# Fitting a nanobody to peptide deformylase

A phenylalanine on a helix of the target, peptide deformylase from Planctomycetota, offers a hydrophobic patch amid acidic side chains and glycine-containing loops. The binder is a nanobody with three binding loops, CDR1 to CDR3. All structures and binding outcomes here are computed predictions, not laboratory measurements.

Target sequence: MEADPQSLEIVIHPHEVLRQQAEPVAAVTDEVRGVAGRMIELMHEAPGVGLAAPQVGLSWRLFVVNATGEPGDDVVFINPRFIELGRDQDVYDEGCLSLPEITVNVRRPTRAVIEAQGLDGEVFRLESDEFPARVWQHEYDHLDGVLIIDKMSPTDRIANRVALKALEEG

Starting nanobody: QVQLQESGGGLVQPGGSLRLSCAASGDISRIFVLGWYRQSPGKQRELVATISRSGRTKHVYSVKGRFTISRENAKNAWYLQMNSLKPEDTGVYYCHAFLGVEIQSWGQGTQVTVSS

Co-folded model of the target and the binder:
Amino acid sequence: MEADPQSLEIVIHPHEVLRQQAEPVAAVTDEVRGVAGRMIELMHEAPGVGLAAPQVGLSWRLFVVNATGEPGDDVVFINPRFIELGRDQDVYDEGCLSLPEITVNVRRPTRAVIEAQGLDGEVFRLESDEFPARVWQHEYDHLDGVLIIDKMSPTDRIANRVALKALEEG
Amino acid sequence: QVQLQESGGGLVQPGGSLRLSCAASGDISRIFVLGWYRQSPGKQRELVATISRSGRTKHVYSVKGRFTISRENAKNAWYLQMNSLKPEDTGVYYCHAFLGVEIQSWGQGTQVTVSS
């Protein structure tokens, strides 16, 4: 599949691609590097702390993260997998660039070890028991067609009902 | 919801010191990372320093050794101690918090001017 990086834009629920199981990236080509670079630009323009390829209309197992806001801290995760998820969990608010005006209280493991390929094609491993661990899990869910609206409590469903209906009908 | 309010800015000579404060109100238990950002005239806003909930800090290279971010839990306040100030440090300083994935809050900003 050929993707033009400059044509990419953030897609909004209920766009079909957001619900697809993303495909592994077979090779880290110049096309993949160009898309990742454009996704980093879109993430910063939004602004956001993460962006997954389904959110820009591509069914690829790729996401980008910058959990600090520092320009040198952009990380590209290609074909990511969790090596370990901690047993302890906490609950925090999450939004999503593809779900404007939606906020969900999401329970997740507090610690994660993630493995992925970078833009050089080499495998790397990261560990965190802080904010990045939550961001990685959020972005990883997009690769499996999972959105935070799938994780709403009854209270969250009530609170988000009007905004969600507006997205799905518009 | 979290509201952030900065204070402590002002005019200072090169080599001088200022301490910026960020007062937080609302559900402050939700703050994952608190940061100080600055925006110099004609430039984009840039990160200066962060402190995590666990107290881990990070400072950008240009301020390492001169600025220190800290937290005072009893007052729901964060600080940026700025020493050895240079004209290049002039700008509007903003307090910012990550409250969750894609959830954040900004303060209104406080002016710091370093001039001889």

Numbering runs sequentially along each chain, without an antibody scheme. Initially, binder F32, V33 and F98 gather around that phenylalanine, target F131. Each round makes replacements in the template, meaning the best design so far.

## CDR3 and its neighbours

What follows from S54K in CDR2 and F98P in CDR3? The design is predicted to bind worse. Binder S54's hydrogen bond to target E130 disappears. The proline keeps contact with target F131 and makes a backbone hydrogen bond to Y92, but misses V49 and T68, which the larger ring reached. The pose shifts, and binder E102 loses its hydrogen bonds to the target backbone. Either replacement could be responsible.

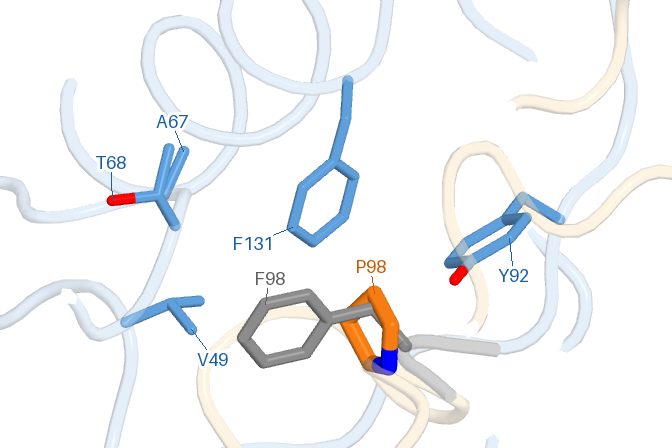
F98P near target V49, T68, Y92 and F131, with the old side chain gray, the new one orange and target residues blue. Each close-up shows one of several predicted models, with close polar atoms joined by dashes; the text follows the consensus of the predictions, so the two can differ.

How do V101K and I103A in CDR3 fare? They come out far behind in the prediction. Binder V101 normally nestles against target E94, R134, V135 and H138, with a backbone hydrogen bond to G95, while binder I103 lies against target D93 and E94. The variant cannot be placed reliably. Lysine may be too long and charged for valine's niche, and alanine offers little surface.

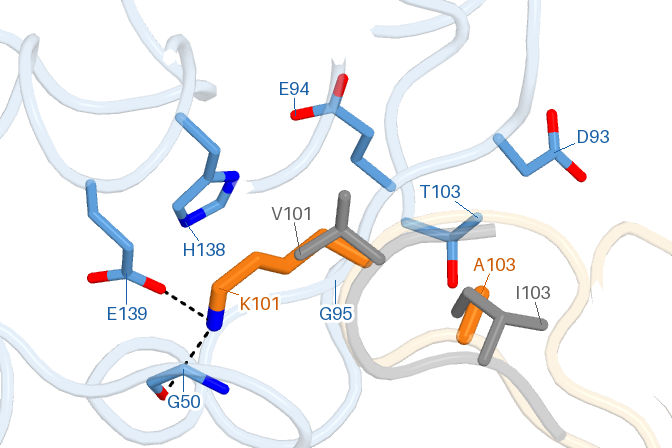
V101K and I103A beside target D93, E94, G95 and H138.

What about F32L in CDR1 with L99P in CDR3? Predicted affinity decreases. In the template, binder F32 meets target Y92, F131 and R134, whereas binder L99 only grazes the target. The new contacts are uncertain, but leucine may fit less well, or proline may distort the loop.

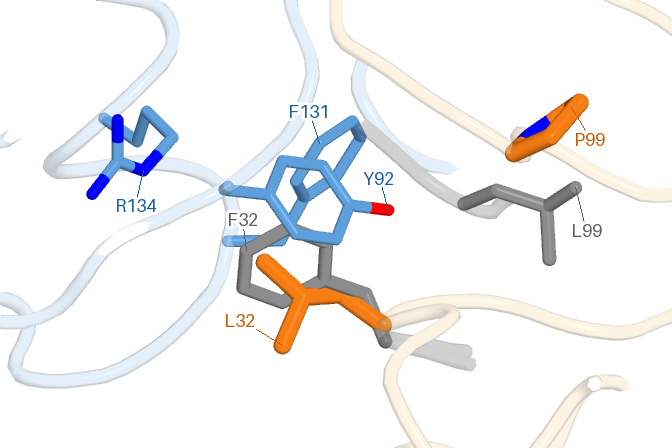
F32L and L99P with target Y92, F131 and R134.

What happens when CDR3 takes F98V and E102I? This pair is predicted to be very damaging. Binder F98 had covered target V49, T68 and F131, and binder E102 had hydrogen-bonded to the backbone of target V49 and G50. No dependable structure emerges, perhaps because valine lacks the ring's reach and isoleucine's side chain cannot form hydrogen bonds.

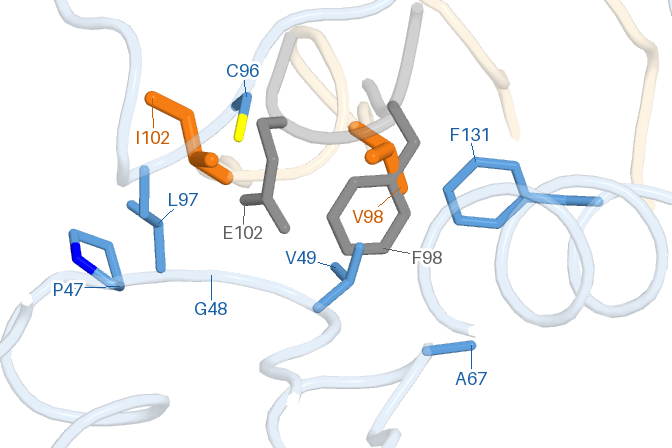
F98V and E102I near target G48, V49, L97 and F131.

Do the polar replacements F98N and I103D help or hurt? Predicted affinity decreases sharply, and the binder's position is unresolved. Asparagine removes hydrophobic surface facing target V49 and F131. Aspartate brings negative charge to where isoleucine touched target D93 and E94, so repulsion may contribute. The starting design remains the template.

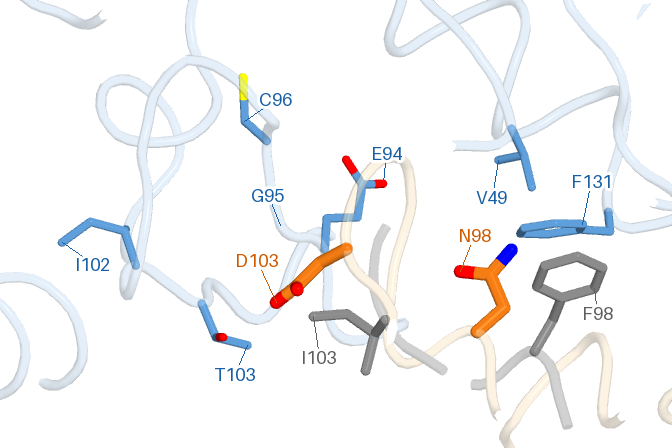
F98N and I103D with target V49, E94 and F131.

## CDR2 and the aromatic patch

Where do R53N and S54N in CDR2 lead? The design comes out far ahead in the prediction and becomes the template. Binder R53 had hydrogen-bonded to target Y92, and binder S54 to target E130, yet neither asparagine holds a consistent contact. The contacts do not explain this gain.

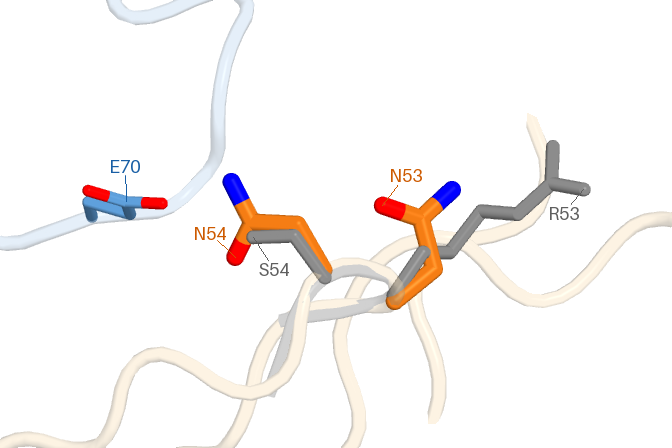
R53N and S54N with target E70, the old binder overlaid on the new pose.

What do F32M in CDR1 and F98Y in CDR3 do? Predicted affinity increases, and both are carried forward. In the outgoing template, binder F32 touches target T68 and F131, while binder F98 lies along target P47, G48, V49 and G69. After a shift in pose, methionine meets target Y92, F131 and R134, and tyrosine meets V49, A67 and F131. Binder V33 also regains target F131, and framework residues Y37 and L47 engage target T68. A flexible chain and an aromatic ring may together enclose the patch better, though their contributions cannot be separated.

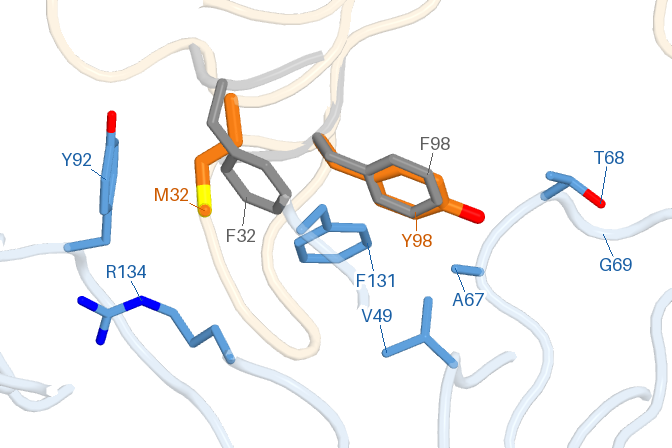
F32M and F98Y among target V49, A67, Y92, F131 and R134, the old binder overlaid on the new pose.

## Around the target's glycine loops

How does CDR3 respond to E102H and I103N? The variant comes out behind in the prediction. Histidine keeps the hydrogen bonds to the backbone of target V49 and G50 and removes a negative charge near E139, which looks attractive. However, asparagine largely gives up isoleucine's contact with target D93 and E94, and binder V101 loses a backbone hydrogen bond to target D93. These losses may outweigh any electrostatic relief.

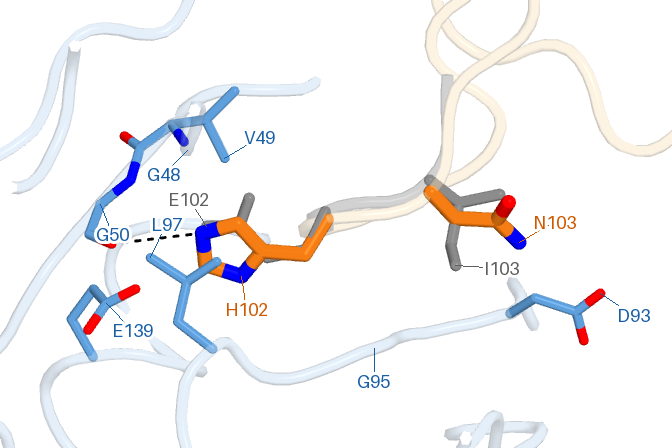
E102H and I103N near target V49, G50, D93 and E139.

What is the effect of S52G in CDR2 with Y98K in CDR3? The design is predicted to bind much worse, with no trustworthy arrangement. Glycine lacks the hydroxyl that binder S52 offered target E130, and charged lysine is probably a poor substitute for a ring against target V49, A67 and F131.

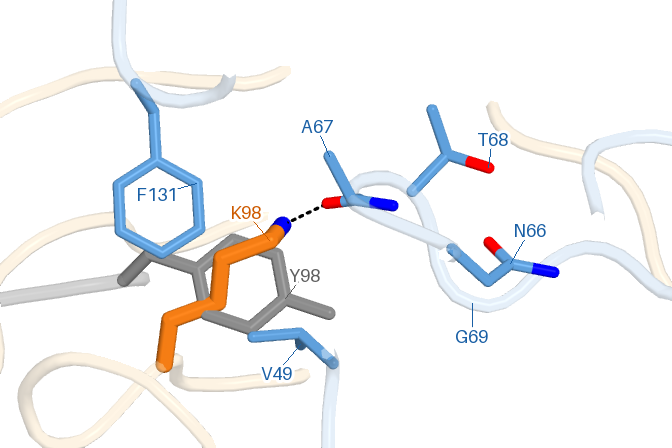
Y98K beside target V49, A67 and F131.

And G100L with I103N, both in CDR3? Predicted affinity decreases steeply. Binder G100 only brushes target Y92, D93 and F131, but glycine may permit a backbone shape that leucine cannot adopt. The new contacts cannot be determined, and isoleucine is again missing beside target D93 and E94, so the cause stays open.

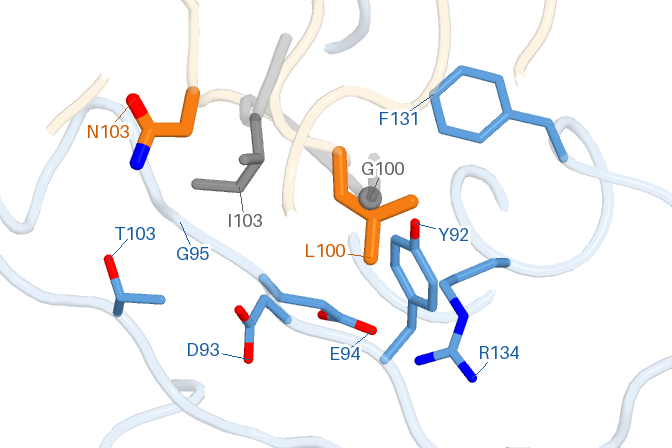
G100L and I103N with target Y92, D93, E94 and F131.

What comes of E102T and Q104D in the same loop? They are predicted to be strongly damaging, leaving the complex poorly defined. Threonine may be too short to reach the backbone of target V49 and G50, as both glutamate and histidine do. Binder Q104 merely skims target P47, though adding an acid there could also matter.

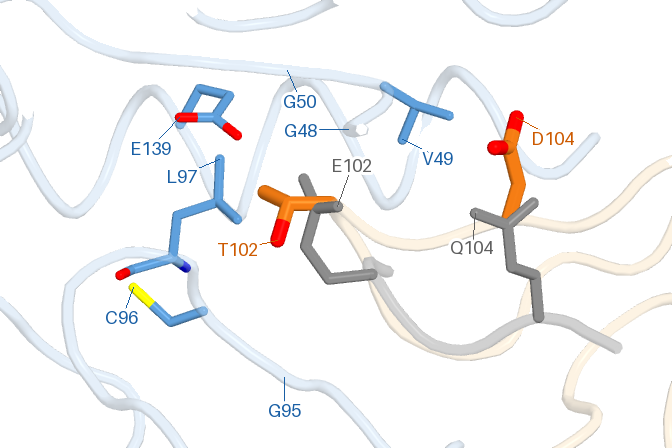
E102T and Q104D near target V49, G50, L97 and E139.

## The acidic rim and the central contacts

How do N54K and K58N in CDR2 turn out? They are predicted to be advantageous and join the template. Binder N54 scarcely reached the target, whereas K54 forms a salt bridge with target D129 and hydrogen-bonds to its backbone. Binder position 58 has no lasting contact before or after. The charge pairing plausibly helps, although K54 made no such bridge in the earlier design containing F98P.

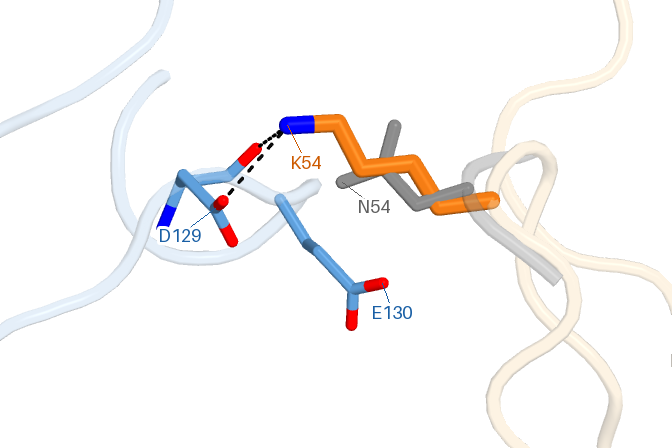
N54K beside target D129 and E130.

What results from R30L in CDR1 and Y98L in CDR3? The variant falls far behind in the prediction. Binder R30's salt bridge to target D93 vanishes. Where tyrosine covered target V49, A67 and F131, leucine only grazes V49. Binder K54 also lets go of target D129, so several losses probably add up.

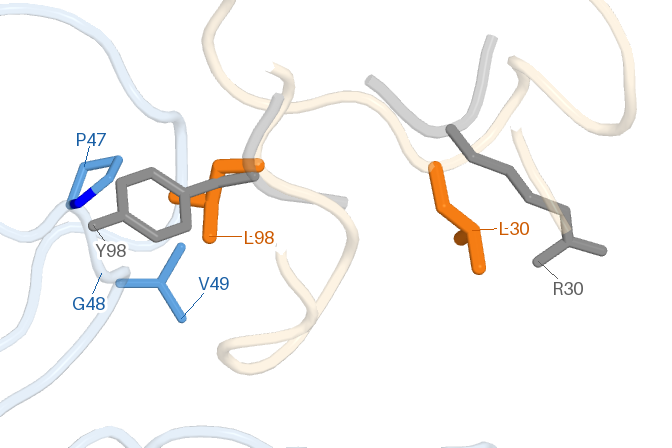
R30L and Y98L with target P47, G48 and V49, the old binder overlaid on the new pose.

What if CDR3 carries V101H and I103L? It is predicted to bind far worse, and no credible pose is found. Histidine, like lysine earlier, may overfill valine's space beside target V135 and H138. Leucine branches differently from isoleucine and might also sit less well against target D93 and E94.

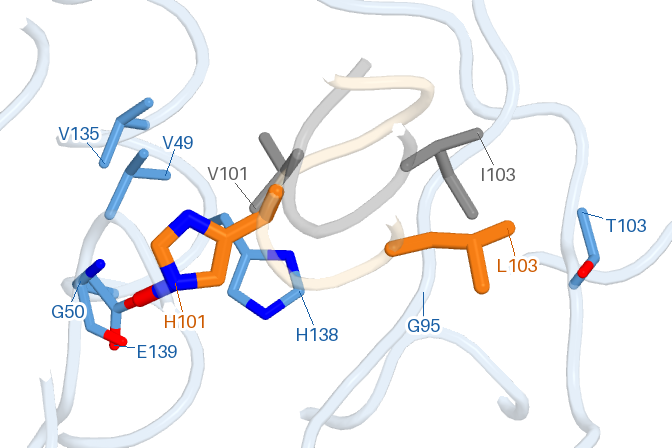
V101H and I103L near target G95, V135 and H138.

How do R56E in CDR2 and Y98D in CDR3 compare with the template? Predicted affinity decreases greatly, and the binding geometry is uncertain. Binder R56 had formed salt bridges with target D129 and E130, which glutamate would probably repel. Aspartate meanwhile puts a charge where tyrosine met hydrophobic target V49, A67 and F131.

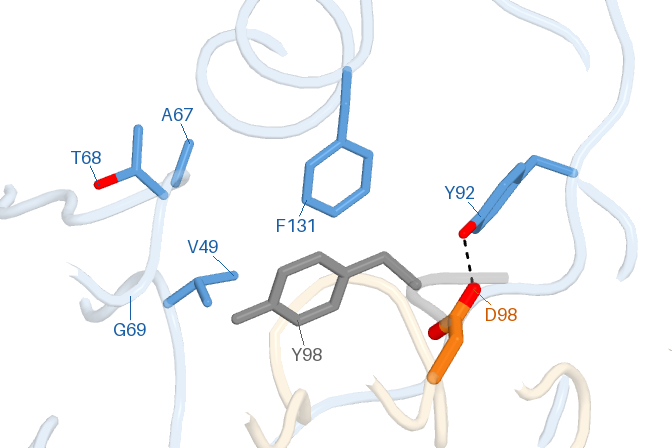
Y98D with target V49, A67 and F131.

## The whole interface

The best design carries F32M, R53N, S54K, K58N and F98Y. It is predicted to bind far better than the start, with a confidently modelled interface.

Final nanobody: QVQLQESGGGLVQPGGSLRLSCAASGDISRIMVLGWYRQSPGKQRELVATISNKGRTNHVYSVKGRFTISRENAKNAWYLQMNSLKPEDTGVYYCHAYLGVEIQSWGQGTQVTVSS

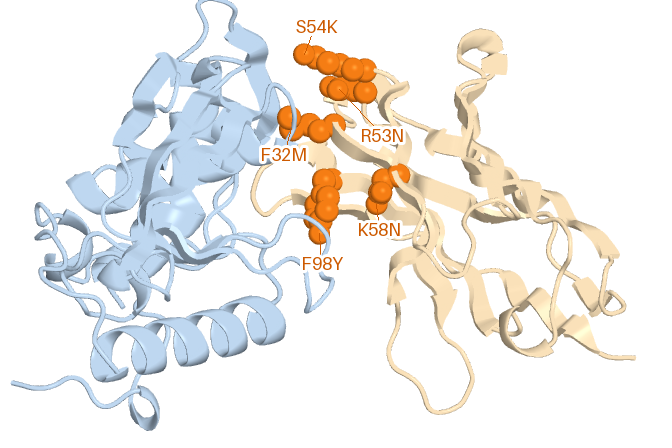
The final complex, with the target pale blue, the binder pale orange and side chains that differ from the start as orange spheres.

The predictions favor hydrophobic cover for target F131, supplied by binder M32, V33 and an aromatic residue at 98. Facing the target's acids, they favor positive side chains at binder positions 30, 54 and 56, with small polar residues at 52 and 53. In CDR3, they favor glycine at 100, compact valine at 101, a long hydrogen-bonding side chain at 102 and isoleucine at 103.

Since replacements came in pairs, these preferences are inferences. The predictions argue against losing the aromatic ring at binder position 98, enlarging 100 or 101, putting proline at 98 or 99, and placing acids at 56 or 103, opposite the target's own.